Engineer: A tryptophan sits in a loop at this site, just past two histidines and a proline. It belongs to our target, a cupin type-2 domain-containing protein: MIVRRVAEVQEEEITEEGAKGVKKRVLLGPEEGVPNFVMRYFTVSPGGVTPLHSHPWEHEIYILEGKGEVFCGGEREGVEEGAAVFIPPDVLHQIRNTGKSSLQLLCLIPLR

The binder is a nanobody, numbered sequentially, and starts as: QVQLQESGGGLVQAGGSLRLSCAASGTTFSIYTMGWYRQAPGKEREFVAAIGSKGDTEYADSVKGRFTISRDNAKNTVYLQMNSLKPEDTAVYYCAVEEYRDYDYGDDYYWGQGTQVTVSS

Backbone model:
Amino acid sequence: MIVRRVAEVQEEEITEEGAKGVKKRVLLGPEEGVPNFVMRYFTVSPGGVTPLHSHPWEHEIYILEGKGEVFCGGEREGVEEGAAVFIPPDVLHQIRNTGKSSLQLLCLIPLR
Amino acid sequence: QVQLQESGGGLVQAGGSLRLSCAASGTTFSIYTMGWYRQAPGKEREFVAAIGSKGDTEYADSVKGRFTISRDNAKNTVYLQMNSLKPEDTAVYYCAVEEYRDYDYGDDYYWGQGTQVTVSS
């Protein structure tokens, strides 16, 4: 059994083009020996955005705190604390912080 | 090695049209997102348009309804049709592709050299 607390996990700034104000923590990933999916924790500052991209794997996302907007496949949806979001593989997507405080979320992606 | 080559830029009068092309080599572009960005003098590079592997598109608000991104996967080419051009569209336009390396740690971006678009009033 492995237990990791968010404050103990190394934070990385996302510097990919198109991203602004995004930091990531890999809570449980390959270094912990996870076999099927990676659990990541993201913080997005007010006015921040994740990269606008698509890839051959999905996201499953849970909003822990704050308010945002999810762009996915030409659709836009407002999200807030307690929202669960499924982003299919190969669909153009981006998440924007639309609130005045930090947007915090968990993001699961498969190991492939 | 991923390589991107833009073409189709030039000088055009306001209200005119241009079609930019970006030829790509060195990877399988049909599975990646392709995009157009632009940079005006003294400004940061900004997003213009993107097209996903399934043909879904997104545009900057400033170009919606005027610009159309498309792709021809058989030719490894992405296009930007620019209509109703305004002086504010004057910039160097860059093609980009995002190539995935590892879903844990992010992606590589590859950029073309850019093509100048100048819109005169």
């Amino acid at each position: 059994m492995i237990v990791r607390r968010v404050a103990e996990v190394q934070e990385e700034e996302i510097t990919e083009e198109g991203a602004k104000g995004v930091k990531k923590r890999v809570l449980l990933g390959p270094e912990e020996g996870v076999p099927n999916f990676v659990m990541r924790y993201f913080t997005v500052s007010p006015g921040g955005v994740t990269p606008l991209h698509s890839h051959p794997w999905e996201h499953e996302i849970y909003i822990l705190e704050g308010k945002g907007e999810v762009f996915c496949g030409g659709e836009r949806e407002g999200v807030e604390e307690g929202a669960a979001v499924f982003i299919p593989p190969d669909v153009l997507h981006q998440i924007r912080n639309t609130g005045k405080s930090s947007l915090q979320l968990l993001c699961l992606i498969p190991l492939r | 090695q991923v390589q991107l080559q833009e073409s189709g830029g030039g000088l055009v009068q306001a209200g005119g049209s241009l079609r930019l092309s970006c030829a790509a080599s060195g990877t399988t572009f049909s599975i990646y997102t392709m995009g157009w960005y632009r940079q005006a003098p003294g400004k940061e590079r900004e997003f213009v348009a993107a097209i996903g592997s399934k043909g879904d598109t997104e545009y900057a608000d400033s170009v919606k309804g005027r610009f159309t991104i498309s792709r021809d996967n058989a030719k490894n080419t992405v296009y930007l049709q620019m209509n109703s051009l305004k002086p504010e569209d004057t910039a160097v336009y860059y093609c980009a592709v995002e190539e995935y390396r590892d879903y844990d740690y992010g992606d590589d971006y590859y950029w073309g050299q850019g093509t100048q678009v100048t819109v005169s009033s």

Analyst: All structures and binding effects here come from evaluating computer models, not from measurement. The starting nanobody has no reliably modelled position on the target.

Engineer: What does Y109T do, in CDR3?

Analyst: It ranks better and becomes the current lead. The nanobody now finds a definite pose, with its Thr109 against the target's Glu17. The smaller side chain may fit more easily, though there is no dependable earlier pose to compare.

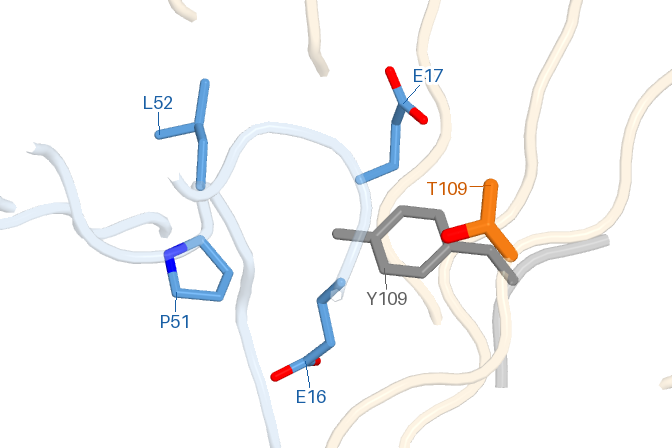
Y109T near target Glu16, Glu17 and Leu52, with the old side chain gray, the new one orange and target residues blue. Throughout, dashed lines are the polar contacts of just the one model drawn; some don't hold up in repeat predictions, and the text doesn't count them.

Engineer: And E58P+Y103W?

Analyst: That is expected to be a much weaker binder, with no trustworthy pose. In CDR2, Glu58 lies against target Leu52 and Phe71 and forms a salt bridge with Arg76. In CDR3, Tyr103 meets target Pro30, Val38, Ile109 and Leu111. Proline removes a charge and constrains the backbone, while tryptophan adds bulk; either could be responsible.

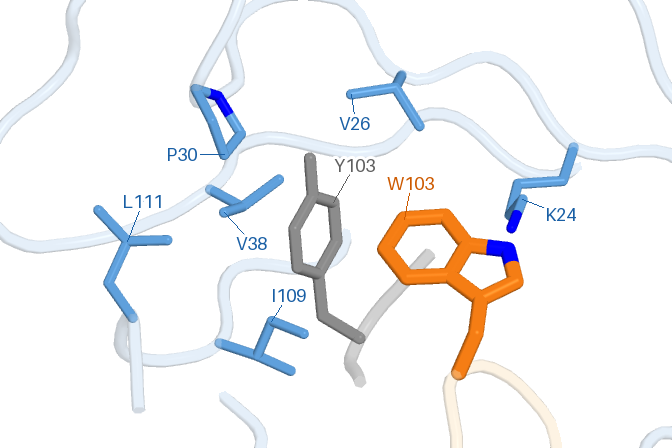
Y103W laid onto the earlier pose, near target Pro30, Val38, Ile109 and Leu111.

Engineer: What about D102E, in CDR3?

Analyst: It is predicted to bind more tightly and takes over as lead. Asp102 has no consistent partner, whereas Glu102, one carbon longer, rests on target Trp57 and forms a salt bridge with Arg112. The binder's Tyr105 also gains contact with target Trp57 and Ile109, plus a hydrogen bond to Pro110's backbone. These gains apparently outweigh Tyr103 leaving target Pro30 and Val38, and Asp104 losing its salt bridge to target Lys24.

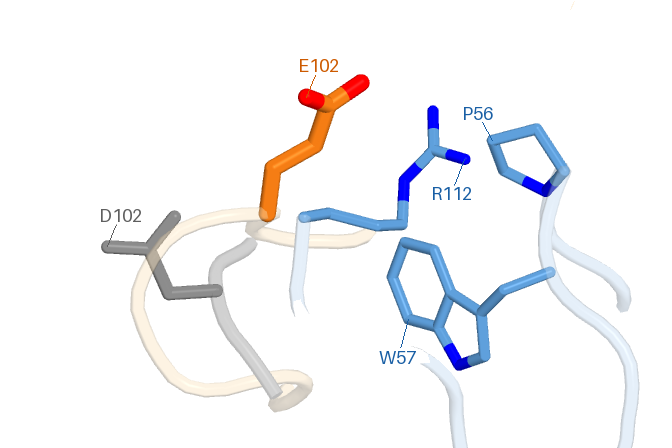
D102E beside target Pro56, Trp57 and Arg112.

Engineer: How does Y105W fare, in the same loop?

Analyst: It ranks far worse. Tyr105 nestles against target Trp57, Ile109 and Arg112, hydrogen-bonding to the backbone of Pro110 and Arg112. Tryptophan keeps the Trp57 and Ile109 contacts but loses the rest, and the binder's Asp56 slips off target Gly73. A larger ring seems no substitute for tyrosine's hydroxyl.

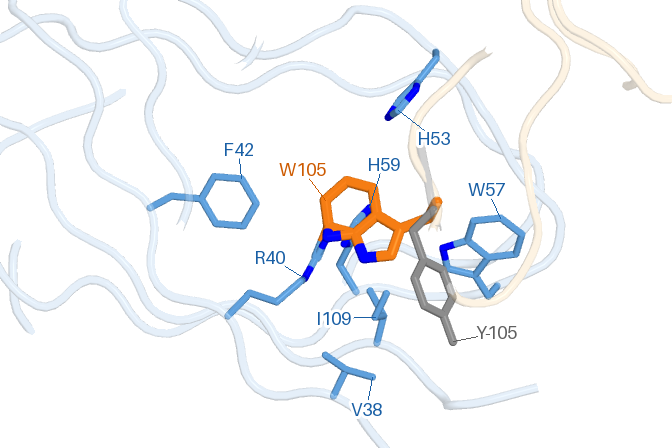
Y105W among target Val38, Arg40, Trp57 and Ile109.

Engineer: And Y105F?

Analyst: Binding is predicted to be weaker. Phenylalanine also keeps Trp57 and Ile109 on the target while losing the Arg112 contact and both hydrogen bonds. Only the hydroxyl is removed, which suggests it anchors the ring to the target's backbone.

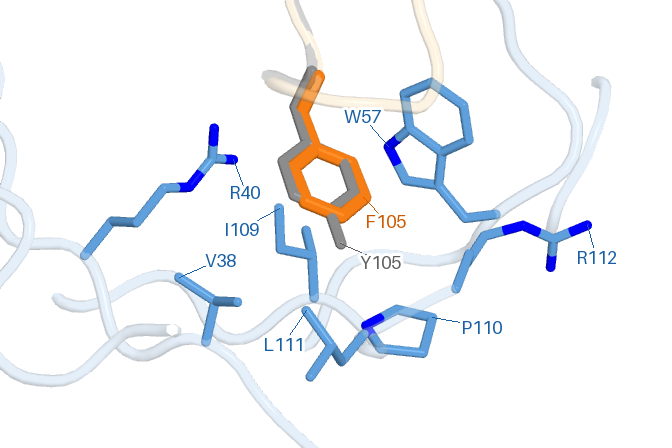
Y105F near target Trp57, Ile109, Pro110 and Arg112.

Engineer: What happens with D56T, in CDR2?

Analyst: The change is predicted to be highly damaging, leaving the pose uncertain. Asp56 touches target Gly73 and Leu92 and hydrogen-bonds to Leu92's backbone. Threonine, branched and uncharged, probably cannot reproduce that geometry.

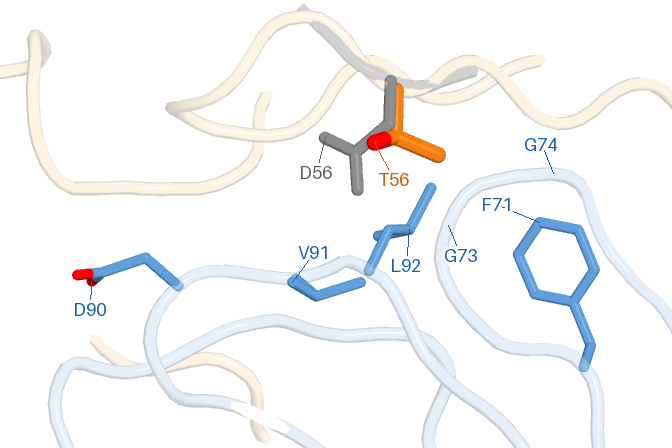
D56T laid onto the earlier pose, near target Gly73 and Leu92.

Engineer: How about E98Y+R101N, both in CDR3?

Analyst: The pair ranks worse. Before and after, position 98 only grazes target Glu17, and position 101 only grazes Trp57. The binder's Asp56 loses touch with target Gly73, but the contacts explain little and single out neither change.

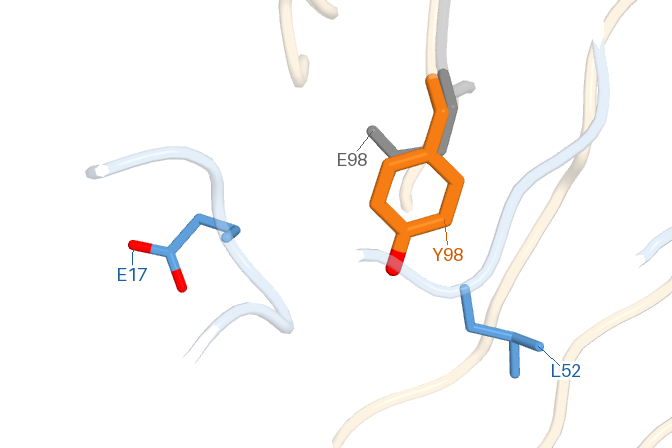
E98Y near target Glu17 and Leu52.

Engineer: And R101S+E102D?

Analyst: A much weaker binder is expected, without a settled pose. Shortening Glu102 plausibly costs its contacts with target Trp57 and Arg112. Yet an earlier lead holds a pose with Asp102, so losing Arg101 may matter too.

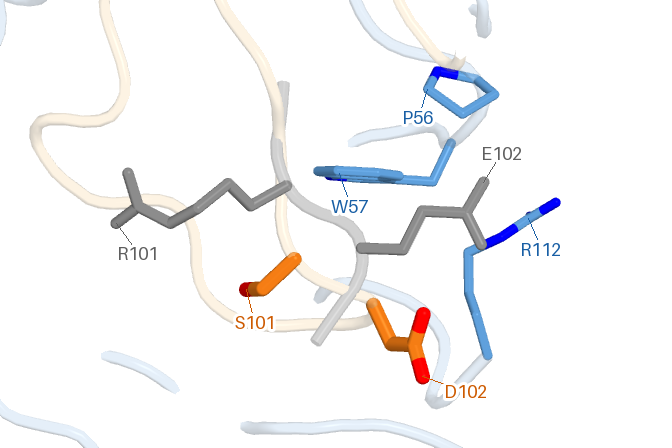
R101S+E102D with target Pro56, Trp57 and Arg112.

Engineer: What does E102L do?

Analyst: It ranks far below the current lead, and no clear pose emerges. Leucine could in principle cover target Trp57, but it cannot form glutamate's salt bridge with Arg112. This position seems to need charge as well as reach.

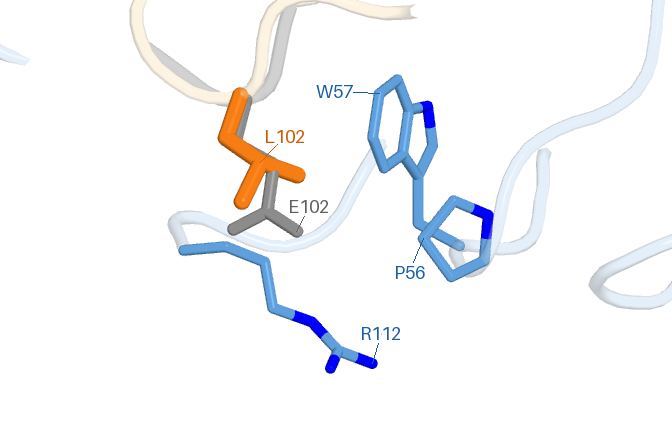
E102L beside target Pro56, Trp57 and Arg112.

Engineer: What about Y100R, also in CDR3?

Analyst: It is predicted to bind far more weakly, with no dependable placement. Tyr100 lies across target His55, Pro56 and Trp57. That run of rings likely suits a flat aromatic partner better than a flexible, charged one.

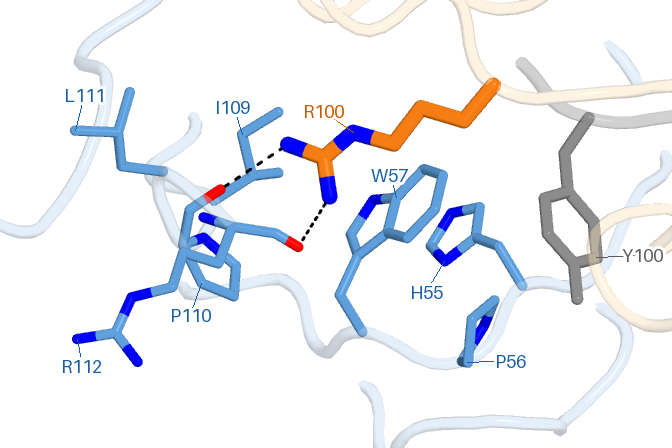
Y100R near target His55, Pro56, Trp57 and Arg112.

Engineer: Further along that loop, D107R?

Analyst: That one ranks worse. Asp107 touches and hydrogen-bonds to target His53, while sitting near the like-charged Glu16. Arginine keeps a backbone hydrogen bond to Glu16, adds a salt bridge there, touches Pro51 and bonds to Glu17's backbone. However, the His53 hydrogen bond disappears, as does binder Asp56's contact with target Gly73. I infer that the His53 bond may be worth more than the new charge pairing.

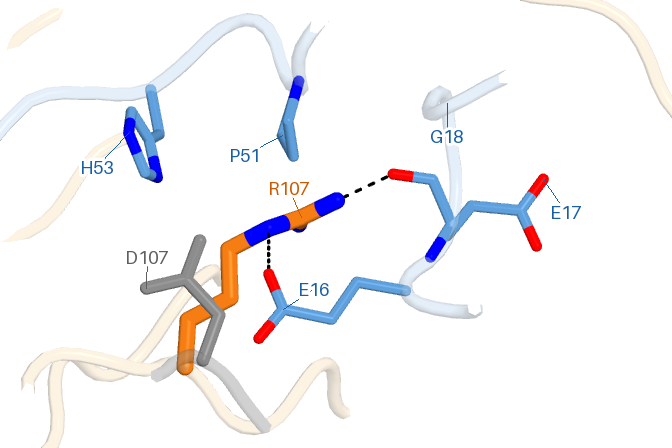
D107R among target Glu16, Glu17, Pro51 and His53.

Engineer: And S53H+G106N?

Analyst: Together they are predicted to be very damaging, and the pose becomes unreliable. Ser53 in CDR2 only brushes target Ser54 and Asp90, and Gly106 in CDR3 hardly meets Glu16. Larger residues might crowd the interface, or the loop might need glycine's flexibility; this round cannot separate the two.

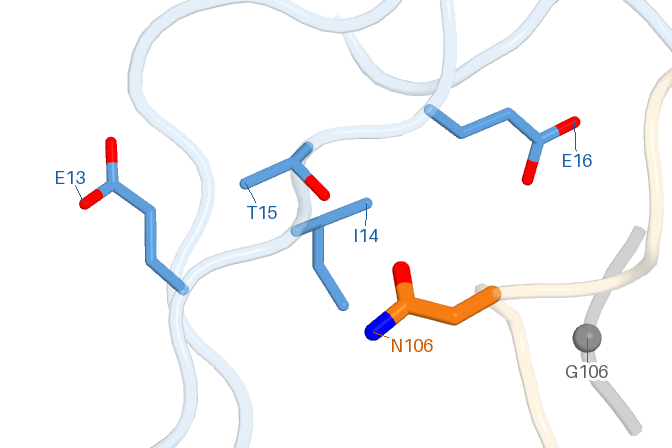
G106N near target Ile14, Thr15 and Glu16.

Engineer: What does R101Y do?

Analyst: It ranks much worse, with no convincing pose. Arg101 makes only glancing contact with target Trp57, so the contacts don't account for the drop.

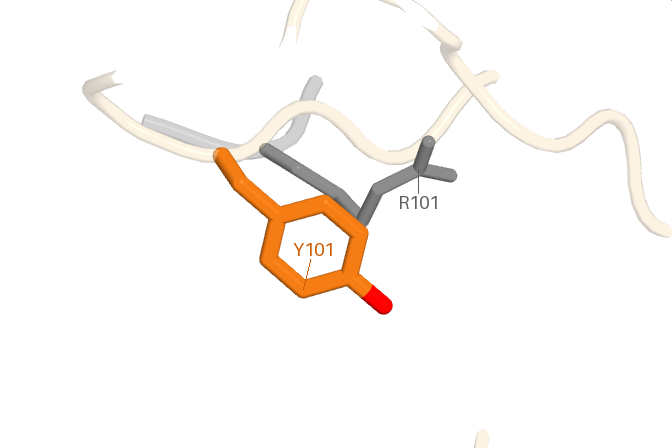
R101Y, with no target residue close enough to draw.

Engineer: And R101W?

Analyst: It too is expected to be a far weaker binder, again lacking a clear pose. Every design replacing Arg101 falls behind, so perhaps it supports CDR3's shape or the charge balance.

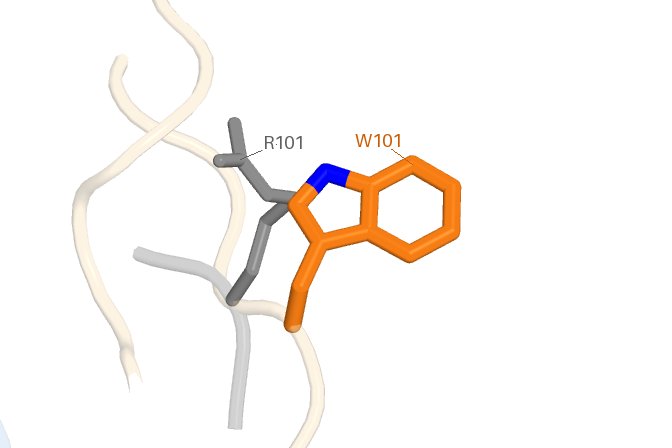
R101W, with no target residue near enough to show.

Engineer: How does E58D fare, in CDR2?

Analyst: It is predicted to be tolerated, ranking about level, and the lead stays. Aspartate gives up target Leu52 but retains Phe71 and the Arg76 salt bridge. Charge appears to matter more than length here.

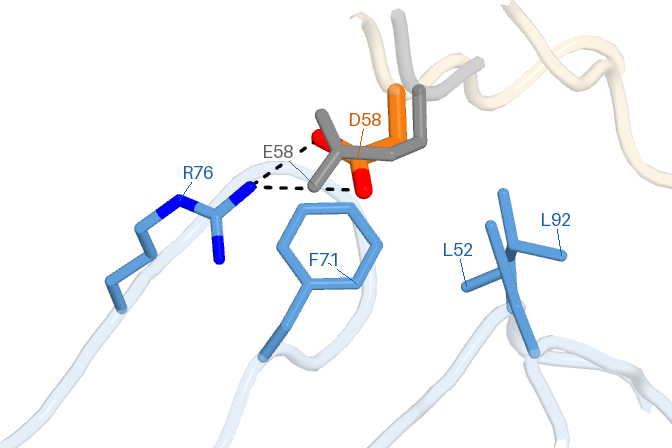
E58D near target Leu52, Phe71 and Arg76.

Engineer: What about E98Q+Y100W?

Analyst: The pair is predicted to bind more tightly and becomes the lead. Where Glu98 only skims target Glu17, neutral Gln98 hydrogen-bonds to Leu52's backbone. Trp100 covers the same target residues as tyrosine, His55, Pro56 and Trp57, with a broader ring. Either change could supply the gain. Binder Asp56 again leaves target Gly73, so that contact seems dispensable.

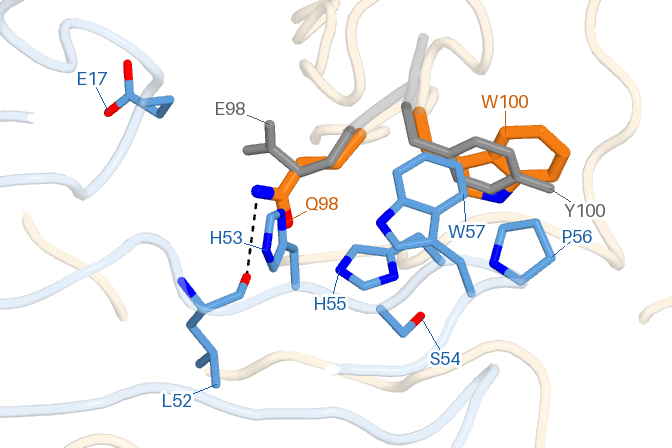
E98Q+Y100W near target Leu52, His55, Pro56 and Trp57.

Engineer: Which design comes out best overall?

Analyst: This one, carrying E98Q+Y100W+D102E+Y109T. It ranks far better than the start, and its predicted interface is moderately confident: QVQLQESGGGLVQAGGSLRLSCAASGTTFSIYTMGWYRQAPGKEREFVAAIGSKGDTEYADSVKGRFTISRDNAKNTVYLQMNSLKPEDTAVYYCAVQEWREYDYGDDTYWGQGTQVTVSS

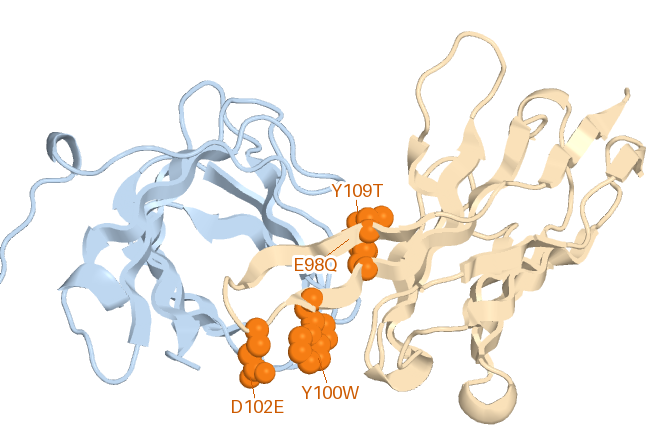
The final complex, with the target pale blue, the binder pale orange and changed side chains as orange spheres.

Engineer: So what does this target want from a binder?

Analyst: In CDR3, the predictions favor an aromatic at 100 over target His55, Pro56 and Trp57, and glutamate at 102 reaching Arg112. They favor tyrosine at 105, bonding to the target's backbone, aspartate at 107 for His53, and threonine at 109 against Glu17. Glutamine at 98 fits too, though it appears only alongside Trp100.

In CDR2, they favor aspartate at 56 for target Leu92's backbone and either acid at 58 for Arg76. The binder's Thr33 and Phe47 add contacts with target Ser54 and Leu52, respectively, but are never varied.

The models argue against removing Tyr105's hydroxyl, neutralizing 56 or 102, putting arginine at 100 or 107, or enlarging 53 and 106 together. They also discourage replacing Arg101, however little of the target it touches.